# Side-chain swaps in an antibody Fv against a cyclic nucleotide-binding protein

The target is a cyclic nucleotide-binding domain-containing protein from Desulfosarcina.

Target sequence: MIDKSILKPIRFFEELSDLMLESISSISELRIYSSNTYLNRRRRSADYLYVILEGEVVLEIESLTGNIVPIETIGAGEVIGISSLIEPEKSEYLSDAKTLVPTKALRIRSDQLFVLFYQNFELGFLIMKKIAYITRLRLTQRTHPIPKI

Starting Fv, numbered sequentially along each chain: VH: DVQLQESGPSLVKPSQTLSLTCSVTGDLVRIKIWSWIRKFPGNRLEYMGYVLYDGRTHYNPSLKSRISITRDTSKNQYYLDLNSVTTEDTATYYCANGDLDYWGQGTLVTVSA VL: DIVLTQSPATLSVTPGNSVSLSCRASQSIDFDLHWYQQKSHESPRLLIKFADERMSGIPSRFSGSGSGTDFTLSINSVETEDFGMYFCQQENGDPDTFGGGTKLEIK

The predicted pose of the binder on its target:
């Protein structure tokens, strides 16, 4: 559990009230990662949302030839693992997420987030609206590498 | 409840292909990620590889030239083929999901002449 | 490959006592350390994921701690059903690797 003041400057949470931030902070864990380490692996169930506080994370896929291909870099204030909120029953992460530098992140269990959403539908609406926006941005920013293979 | 069951021969001759089937009930092979792991005599475990929901695979580099993991979503099964086996491939073979929280019972495969 | 070194190789304990099992990684794996139990003639069972997150249905006497290179599985008040092999596993590097195991046996 962390203090809600850590959440206030984060754009992902910008529309949330203090009470909503307090709820999120109560289920959030602060994690510090070395450079070149993974937050998630695509073979794993997508159980966590990560919010980057400091550092830089690259999303990676494996090409048809077995090479590791970076597809996007995620920085402070941005989120990783949105699959955990879109298709929680069937979802695996779509890509690996690897740190490029020492990275500080919040780790949040998606099942606990859904408990909060059912307790406060406005919170659920505001967060899922952000998720939809991020999904659209990432779709438009990416070429079609995974479906081509 | 997810259940996995390995099947295949218990004895394979050197230089042949070891072929195993994992039958899955309680979940769909088509939509999840599925793994193969083996345990050698002496309690050494080795992660062999996995197949993704879209059919792509990832293999342990030490096995990459000899291993194939495939699936048949209509039968809800996935498969391990290990080519050119030697006696050092004698092990108990497990199928498991991607998180490694559901495992099959394991099947001992002996490679000997 | 990332090598996981488990110690001790064998740990003898009287039921009711508490124990700690060690897993050391050859390089930092941050929190990518998972613990499994395997009893005789059974498949491995995932106990703890990501160093400290106990799986659903696992008794609260099991707990995990550590990060970086040094990790510990603790069992408070060992019960007779806890005897067996314990393995750690990492997925931070490729390939995934397992430790050599610690056998927990009755004293």
């Amino acid at each position: 559990m962390i203090d809600k003041s850590i959440l206030k400057p984060i754009r992902f949470f910008e529309e949330l009230s203090d009470l909503m931030l307090e709820s999120i902070s109560s289920i959030s864990e602060l994690r510090i990662y070395s450079s070149n380490t993974y937050l998630n692996r695509r073979r794993r169930s997508a159980d966590y949302l990560y919010v980057i506080l400091e550092g830089e994370v690259v999303l990676e896929i494996e090409s048809l030839t077995g090479n590791i291909v970076p597809i996007e870099t995620i920085g402070a204030g941005e989120v990783i693992g949105i699959s955990s909120l879109i298709e929680p029953e069937k979802s695996e992460y779509l890509s690996d997420a690897k740190t490029l530098v020492p990275t500080k992140a919040l780790r949040i269990r998606s099942d606990q987030l859904f408990v909060l959403f059912y307790q406060n539908f406005e919170l659920g609406f505001l967060i899922m609206k952000k998720i939809a926006y991020i999904t659209r941005l990432r779709l438009t920013q990416r070429t079609h590498p995974i479906p081509k293979i | 409840d997810v259940q996995l069951q390995e099947s295949g021969p218990s004895l394979v001759k050197p230089s042949q292909t070891l072929s195993l089937t994992c039958s899955v009930t309680g979940d769909l092979v088509r939509i999840k990620i599925w793994s193969w792991i083996r345990k050698f005599p002496g309690n050494r475990l080795e992660y062999m590889g996995y197949v993704l929901y879209d059919g792509r695979t990832h293999y342990n580099p030490s096995l990459k030239s000899r291993i194939s993991i495939t699936r048949d979503t209509s039968k809800n099964q996935y498969y391990l083929d290990l080519n050119s086996v030697t006696t050092e491939d004698t092990a108990t073979y497990y199928c498991a999901n991607g998180d490694l929280d559901y495992w099959g019972q394991g099947t001992l495969v002996t490679v000997s002449a | 490959d990332i090598v996981l070194t488990q110690s001790p190789a064998t740990l003898s304990v009287t039921p009711g006592n508490s124990v700690s099992l060690s897993c050391r990684a050859s390089q930092s794996i941050d929190f990518d350390l998972h613990w499994y139990q395997q009893k005789s003639h059974e498949s491995p069972r995932l106990l703890i994921k990501f160093a400290d997150e106990r799986m659903s249905g696992i008794p609260s006497r099991f707990s995990g701690s550590g990060s970086g290179t040094d990790f510990t599985l603790s069992i408070n008040s060992v019960e007779t059903e806890d005897f067996g092999m314990y393995f750690c596993q990492q997925e931070n590097g490729d390939p995934d690797t397992f430790g050599g195991g610690t056998k927990l046996e009755i004293k």

Every structure and outcome here is a computer prediction, with no lab measurement behind it.

## Design 1

Relative to the starting Fv, tryptophan in place of VH Tyr50 plus glutamine in place of VH Asp99 makes a far poorer predicted binder. Originally, VH Tyr50 rests against target Arg43, while VH Asp99 hydrogen-bonds to target Arg44 and Ser45. The variant cannot be placed reliably, so crowding by either larger side chain is only a guess.

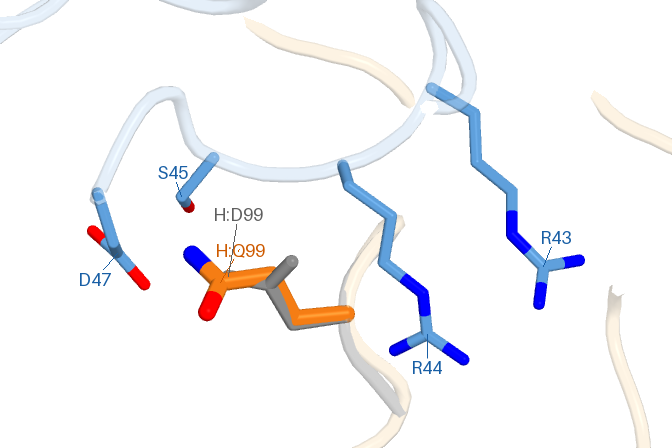
Glutamine (orange) in place of VH Asp99 (gray), overlaid on the earlier pose, with target Arg43, Arg44, Ser45 and Asp47 (blue). Throughout, dashed lines are the polar contacts of just the one model drawn; the text counts only contacts that most of the models share.

## Design 2

Given threonine in place of VH Ile33, predicted binding rises. Isoleucine only lies against target Arg43 and Glu92. Threonine keeps the arginine contact and hydrogen-bonds to the glutamate through both side chain and backbone, which probably explains the gain. This becomes the template, the best design so far and the base for further swaps.

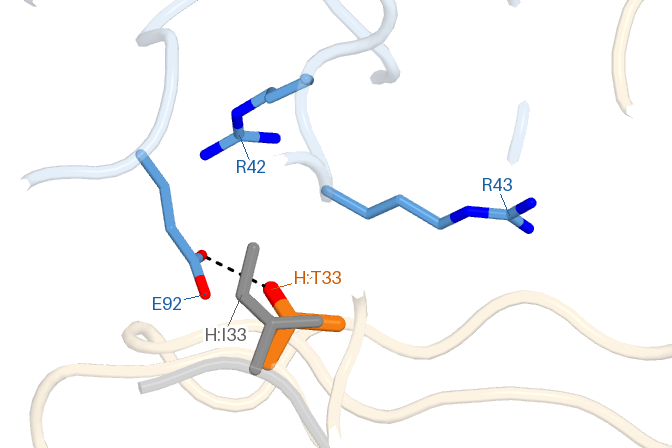
Threonine in place of VH Ile33, with target Arg42, Arg43 and Glu92.

## Design 3

With tryptophan in place of VL Phe50 and serine in place of VL Asn92, modelled binding is weaker than the template's. The larger ring loses the packing against target Tyr48, and the shorter serine loses a hydrogen bond to target Thr37. Either loss could be responsible.

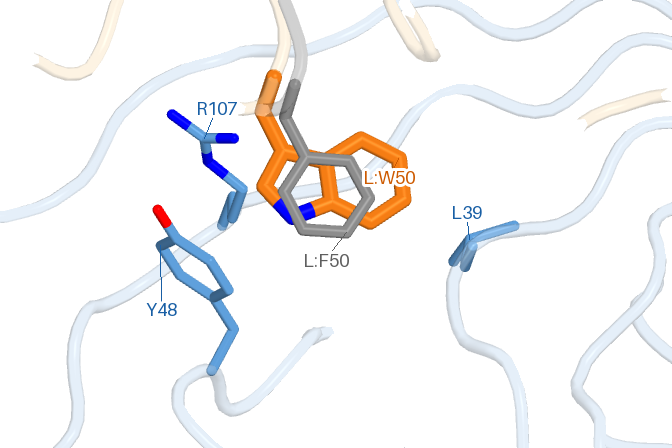
Tryptophan in place of VL Phe50, with target Leu39, Tyr48 and Arg107.

## Design 4

Here's the takeaway for asparagine in place of VL Asp32: predicted binding improves. Aspartate only grazes target Tyr38, whereas asparagine hydrogen-bonds to its backbone, as VL Asn92 now does too. An amide can donate a hydrogen bond where a carboxylate cannot, which is the likely advantage. The swap joins the template.

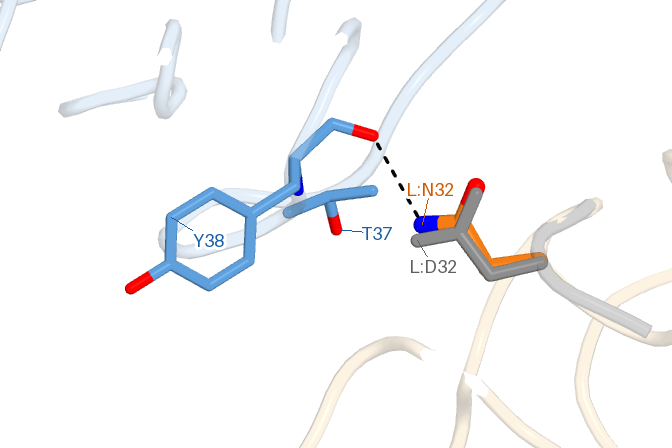
Asparagine in place of VL Asp32, with target Thr37 and Tyr38.

## Design 5

Leucine in place of VL Asp30, with serine in place of VL Asn92, sharply reduces predicted binding. In the template, VL Asp30 hydrogen-bonds to target Ser34 and Thr37, and VL Asn92 to the backbone of target Tyr38. No trustworthy complex emerges. Leucine's side chain cannot form such bonds, though the serine may share the blame.

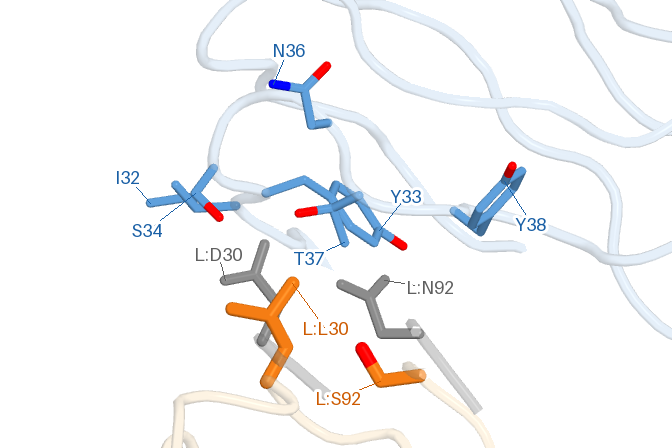
Leucine in place of VL Asp30 and serine in place of VL Asn92, with target Tyr33, Ser34, Thr37 and Tyr38.

## Design 6

Relative to the template, glutamate in place of VL Phe31 plus aspartate in place of VL Glu91 gives a roughly equivalent predicted binder. VL Glu31 adds a salt bridge to target Arg31, while the shorter VL Asp91 keeps its bridge to target Arg44 but loses Arg43. Gain and loss may cancel, and neither swap is kept.

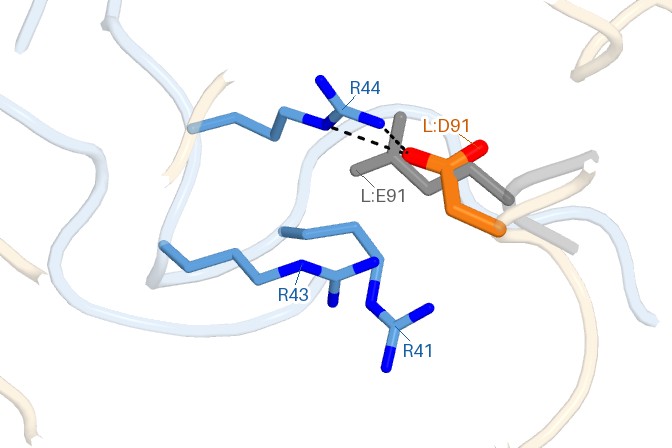
Aspartate in place of VL Glu91, with target Arg41, Arg43 and Arg44.

## Design 7

Given leucine in place of VL Phe31, computed binding stays about level. The ring lies against target Arg31 and Tyr33, whereas leucine only brushes the arginine, which also loses its salt bridge to VL Asp52. These contacts appear dispensable, but the template keeps phenylalanine.

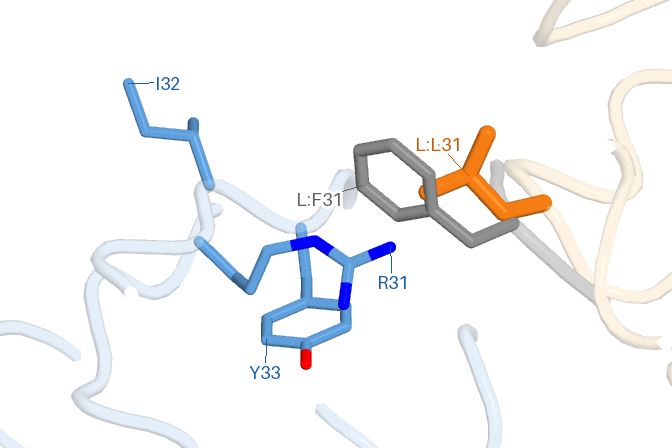
Leucine in place of VL Phe31, with target Arg31, Ile32 and Tyr33.

## Design 8

With asparagine in place of VH His58, predicted binding seems level with the template's. A hydrogen bond to target Glu62 disappears, and elsewhere VL Asp94 pairs with target Arg41. The lost bond is presumably minor or compensated. Histidine stays.

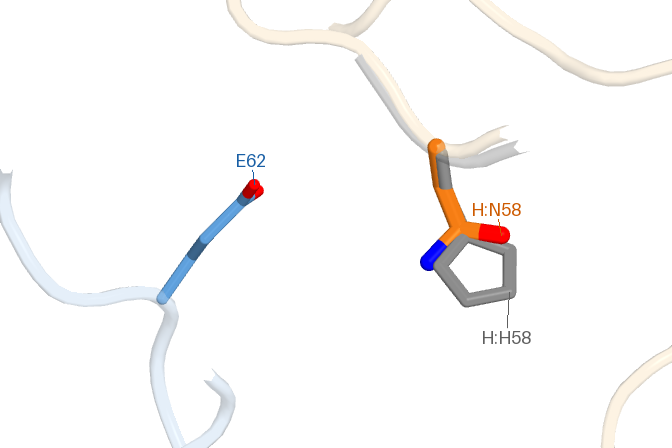
Asparagine in place of VH His58, with target Glu62.

## Design 9

For valine in place of VL Glu53 and leucine in place of VL Asn92, the takeaway is that predicted binding holds roughly steady. Hydrogen bonds to target Tyr48 and Tyr38 go, as does a salt bridge to target Arg107. Valine still lies against target Tyr48, and leucine against target Thr37 and Tyr38, so nonpolar contact may compensate. The template is unchanged.

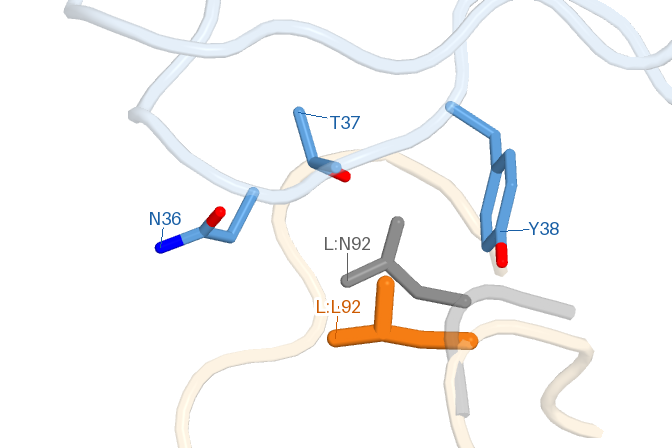
Leucine in place of VL Asn92, with target Asn36, Thr37 and Tyr38.

## Design 10

Glycine in place of VH Lys32, with aspartate in place of VL Glu91, greatly reduces modelled binding. In the template, the lysine leans on target Lys90 and Glu92, and the glutamate bridges target Arg43 and Arg44. The variant's placement is too uncertain to read. Design 6 tolerates the same aspartate with a different partner, so suspicion falls on the glycine or the combination.

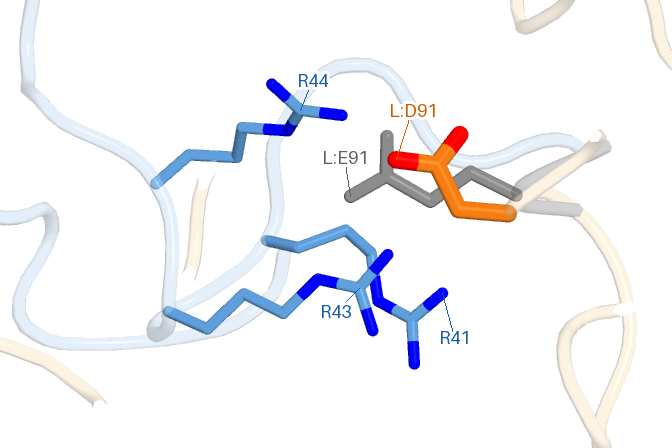
Aspartate in place of VL Glu91, overlaid on the template's pose, with target Arg41, Arg43 and Arg44.

## Design 11

Compared with the template, arginine in place of VH Gly98 makes a poorer predicted binder. Glycine hardly meets target Arg43, while arginine presses against both Arg43 and Arg44, bringing positive charge close to the latter. VH Tyr50 and VH Leu52 also lose contacts with that loop, suggesting crowding as well as repulsion.

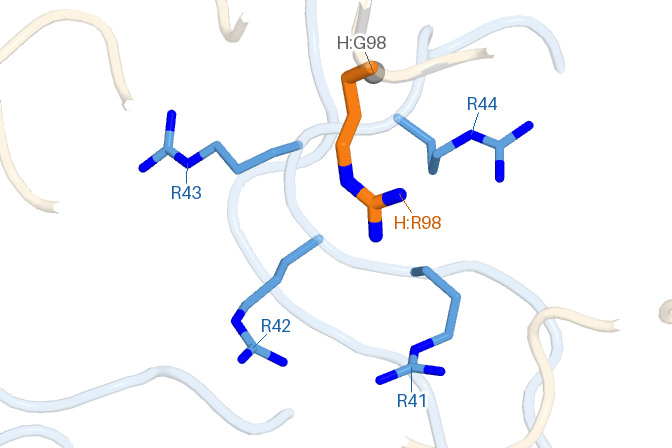
Arginine in place of VH Gly98, with target Arg41 through Arg44.

## Design 12

Given isoleucine in place of VH Thr33 and glutamate in place of VL Asp30, predicted binding drops steeply. The replaced residues hydrogen-bond to target Glu92, Ser34 and Thr37, and the variant has no dependable bound arrangement. Undoing design 2 probably costs something, but the starting Fv docks with that isoleucine, so the longer acid likely contributes too.

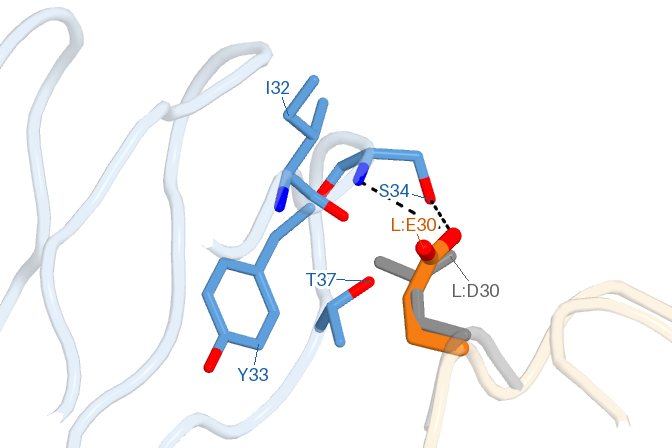
Glutamate in place of VL Asp30, with target Tyr33, Ser34 and Thr37.

## Design 13

With histidine in place of VL Asp30, computed binding strength is lower than the template's. Histidine still hydrogen-bonds to target Ser34 and Thr37, but its bond to the target backbone moves from Ser34 to Asn36. VL Asn32 loses target Tyr38, and VL Phe31 and VL Asp52 lose target Arg31. The bulkier ring apparently unsettles its neighbours.

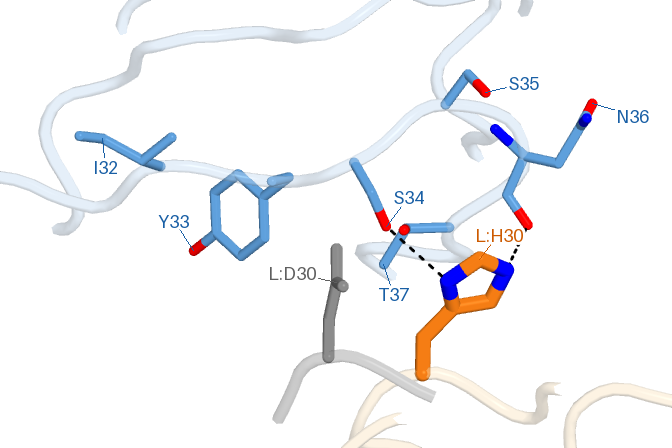
Histidine in place of VL Asp30, with target Ser34, Asn36 and Thr37.

## Design 14

Here's the takeaway for serine in place of VH Tyr53 and asparagine in place of VH Arg56: predicted binding improves. The tyrosine only skims the target, the arginine hydrogen-bonds to the backbone of target Glu62, and neither replacement makes firm contact. However, VH Asp54 gains a salt bridge to target Arg42, and VH Tyr47 settles against target Arg43. Shedding bulk or positive charge near these arginines may help, though neither swap is tested alone. Both enter the template.

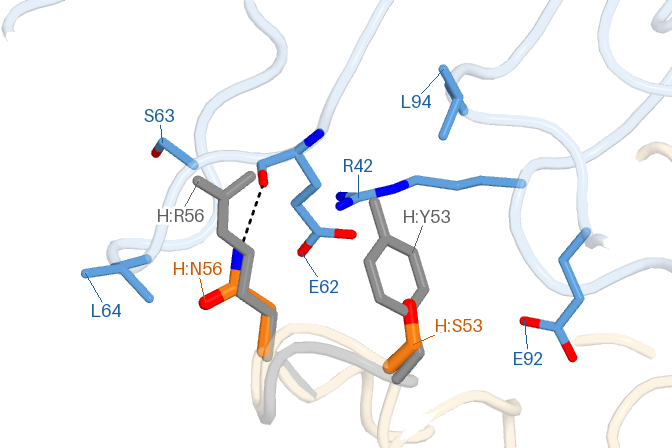
Serine in place of VH Tyr53 and asparagine in place of VH Arg56, with target Arg42, Glu62, Leu64 and Glu92.

## Design 15

Tyrosine in place of VH Thr33, with lysine in place of VL Asp52, reduces predicted binding. Tyrosine trades threonine's hydrogen bonds to target Glu92 for others to target Ser45 and Ser91. Lysine forfeits the salt bridge to target Arg31, and VH Asp54 loses target Arg42. The tyrosine reaches more of the target, but its own effect cannot be separated from the charge reversal.

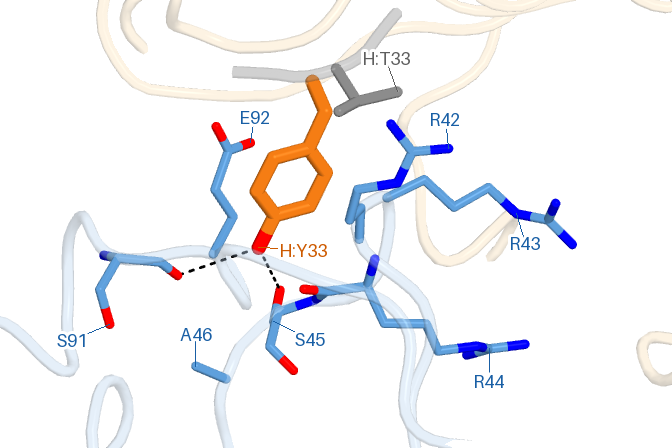
Tyrosine in place of VH Thr33, with target Arg43, Ser45, Ser91 and Glu92.

## Design 16

Relative to the template, tyrosine in place of VL Glu91 makes a poorer predicted binder. Its backbone still hydrogen-bonds to target Arg41, and the ring rests on target Arg44, but the salt bridges to target Arg43 and Arg44 vanish. Since aspartate can be tolerated here, the missing charge is the likely cause.

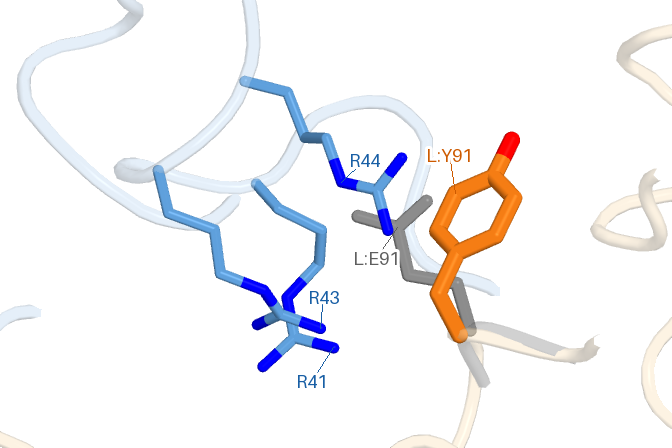
Tyrosine in place of VL Glu91, with target Arg41, Arg43 and Arg44.

## Design 17

Given phenylalanine in place of VH Asn56 and tyrosine in place of VL Glu53, expected binding drops. Phenylalanine firms up a marginal contact with target Leu64. Tyrosine lies against target Asp47, Tyr48 and Arg109, giving up glutamate's hydrogen bond to Tyr48 and salt bridge to Arg107. Design 9 tolerates those same losses, so the contacts do not fully explain the drop.

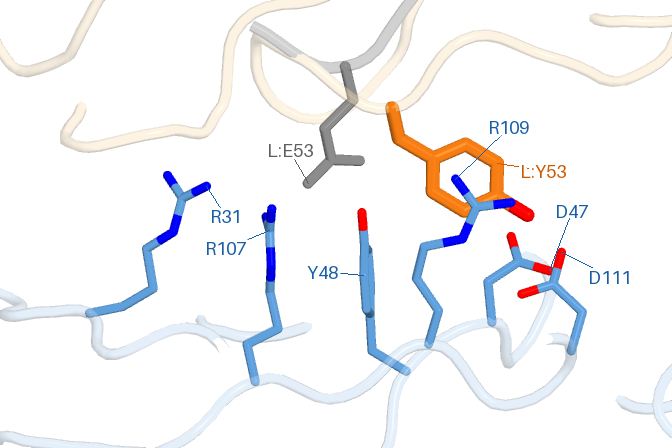
Tyrosine in place of VL Glu53, with target Asp47, Tyr48, Arg107 and Arg109.

## The best design and what the target favors

Design 14 ranks highest, with a confidently modelled interface and far better predicted binding than the start. It carries threonine in place of VH Ile33, serine in place of VH Tyr53, asparagine in place of VH Arg56 and asparagine in place of VL Asp32.

Its sequence: VH: DVQLQESGPSLVKPSQTLSLTCSVTGDLVRIKTWSWIRKFPGNRLEYMGYVLSDGNTHYNPSLKSRISITRDTSKNQYYLDLNSVTTEDTATYYCANGDLDYWGQGTLVTVSA VL: DIVLTQSPATLSVTPGNSVSLSCRASQSIDFNLHWYQQKSHESPRLLIKFADERMSGIPSRFSGSGSGTDFTLSINSVETEDFGMYFCQQENGDPDTFGGGTKLEIK

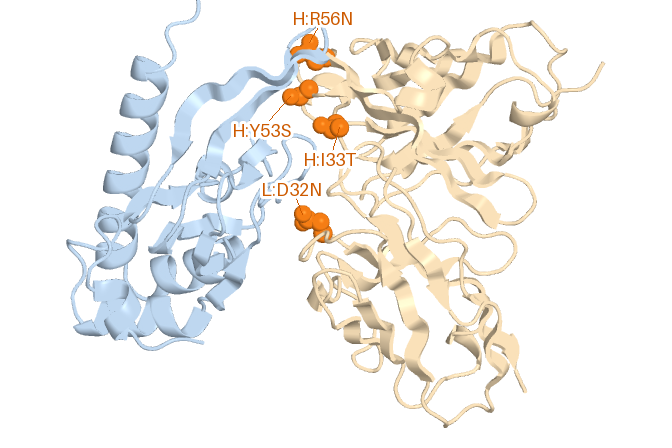
The whole final complex, with the target pale blue, the binder pale orange and side chains that differ from the start as orange spheres.

The predictions favor surrounding the target's Arg41 to Arg44 loop with acids: VH Asp54, VH Asp99, VL Glu91 and VL Asp96. VH Tyr47, VH Tyr50 and VH Leu52 supply packing against the same loop. On either side, compact polar residues fare best, with VH Thr33 bonding to target Glu92, VL Asp30 to target Ser34 and Thr37, and VL Asn32 to the backbone of target Tyr38. Serine and asparagine are favored as a pair at VH positions 53 and 56.

VH position 58 and VL positions 31, 53 and 92 accept some changes without predicted gain. The predictions argue against adding positive charge or bulk beside the arginine loop, particularly at VH Gly98, against removing the charge of VL Glu91, and against making VL Asp30 larger or nonpolar.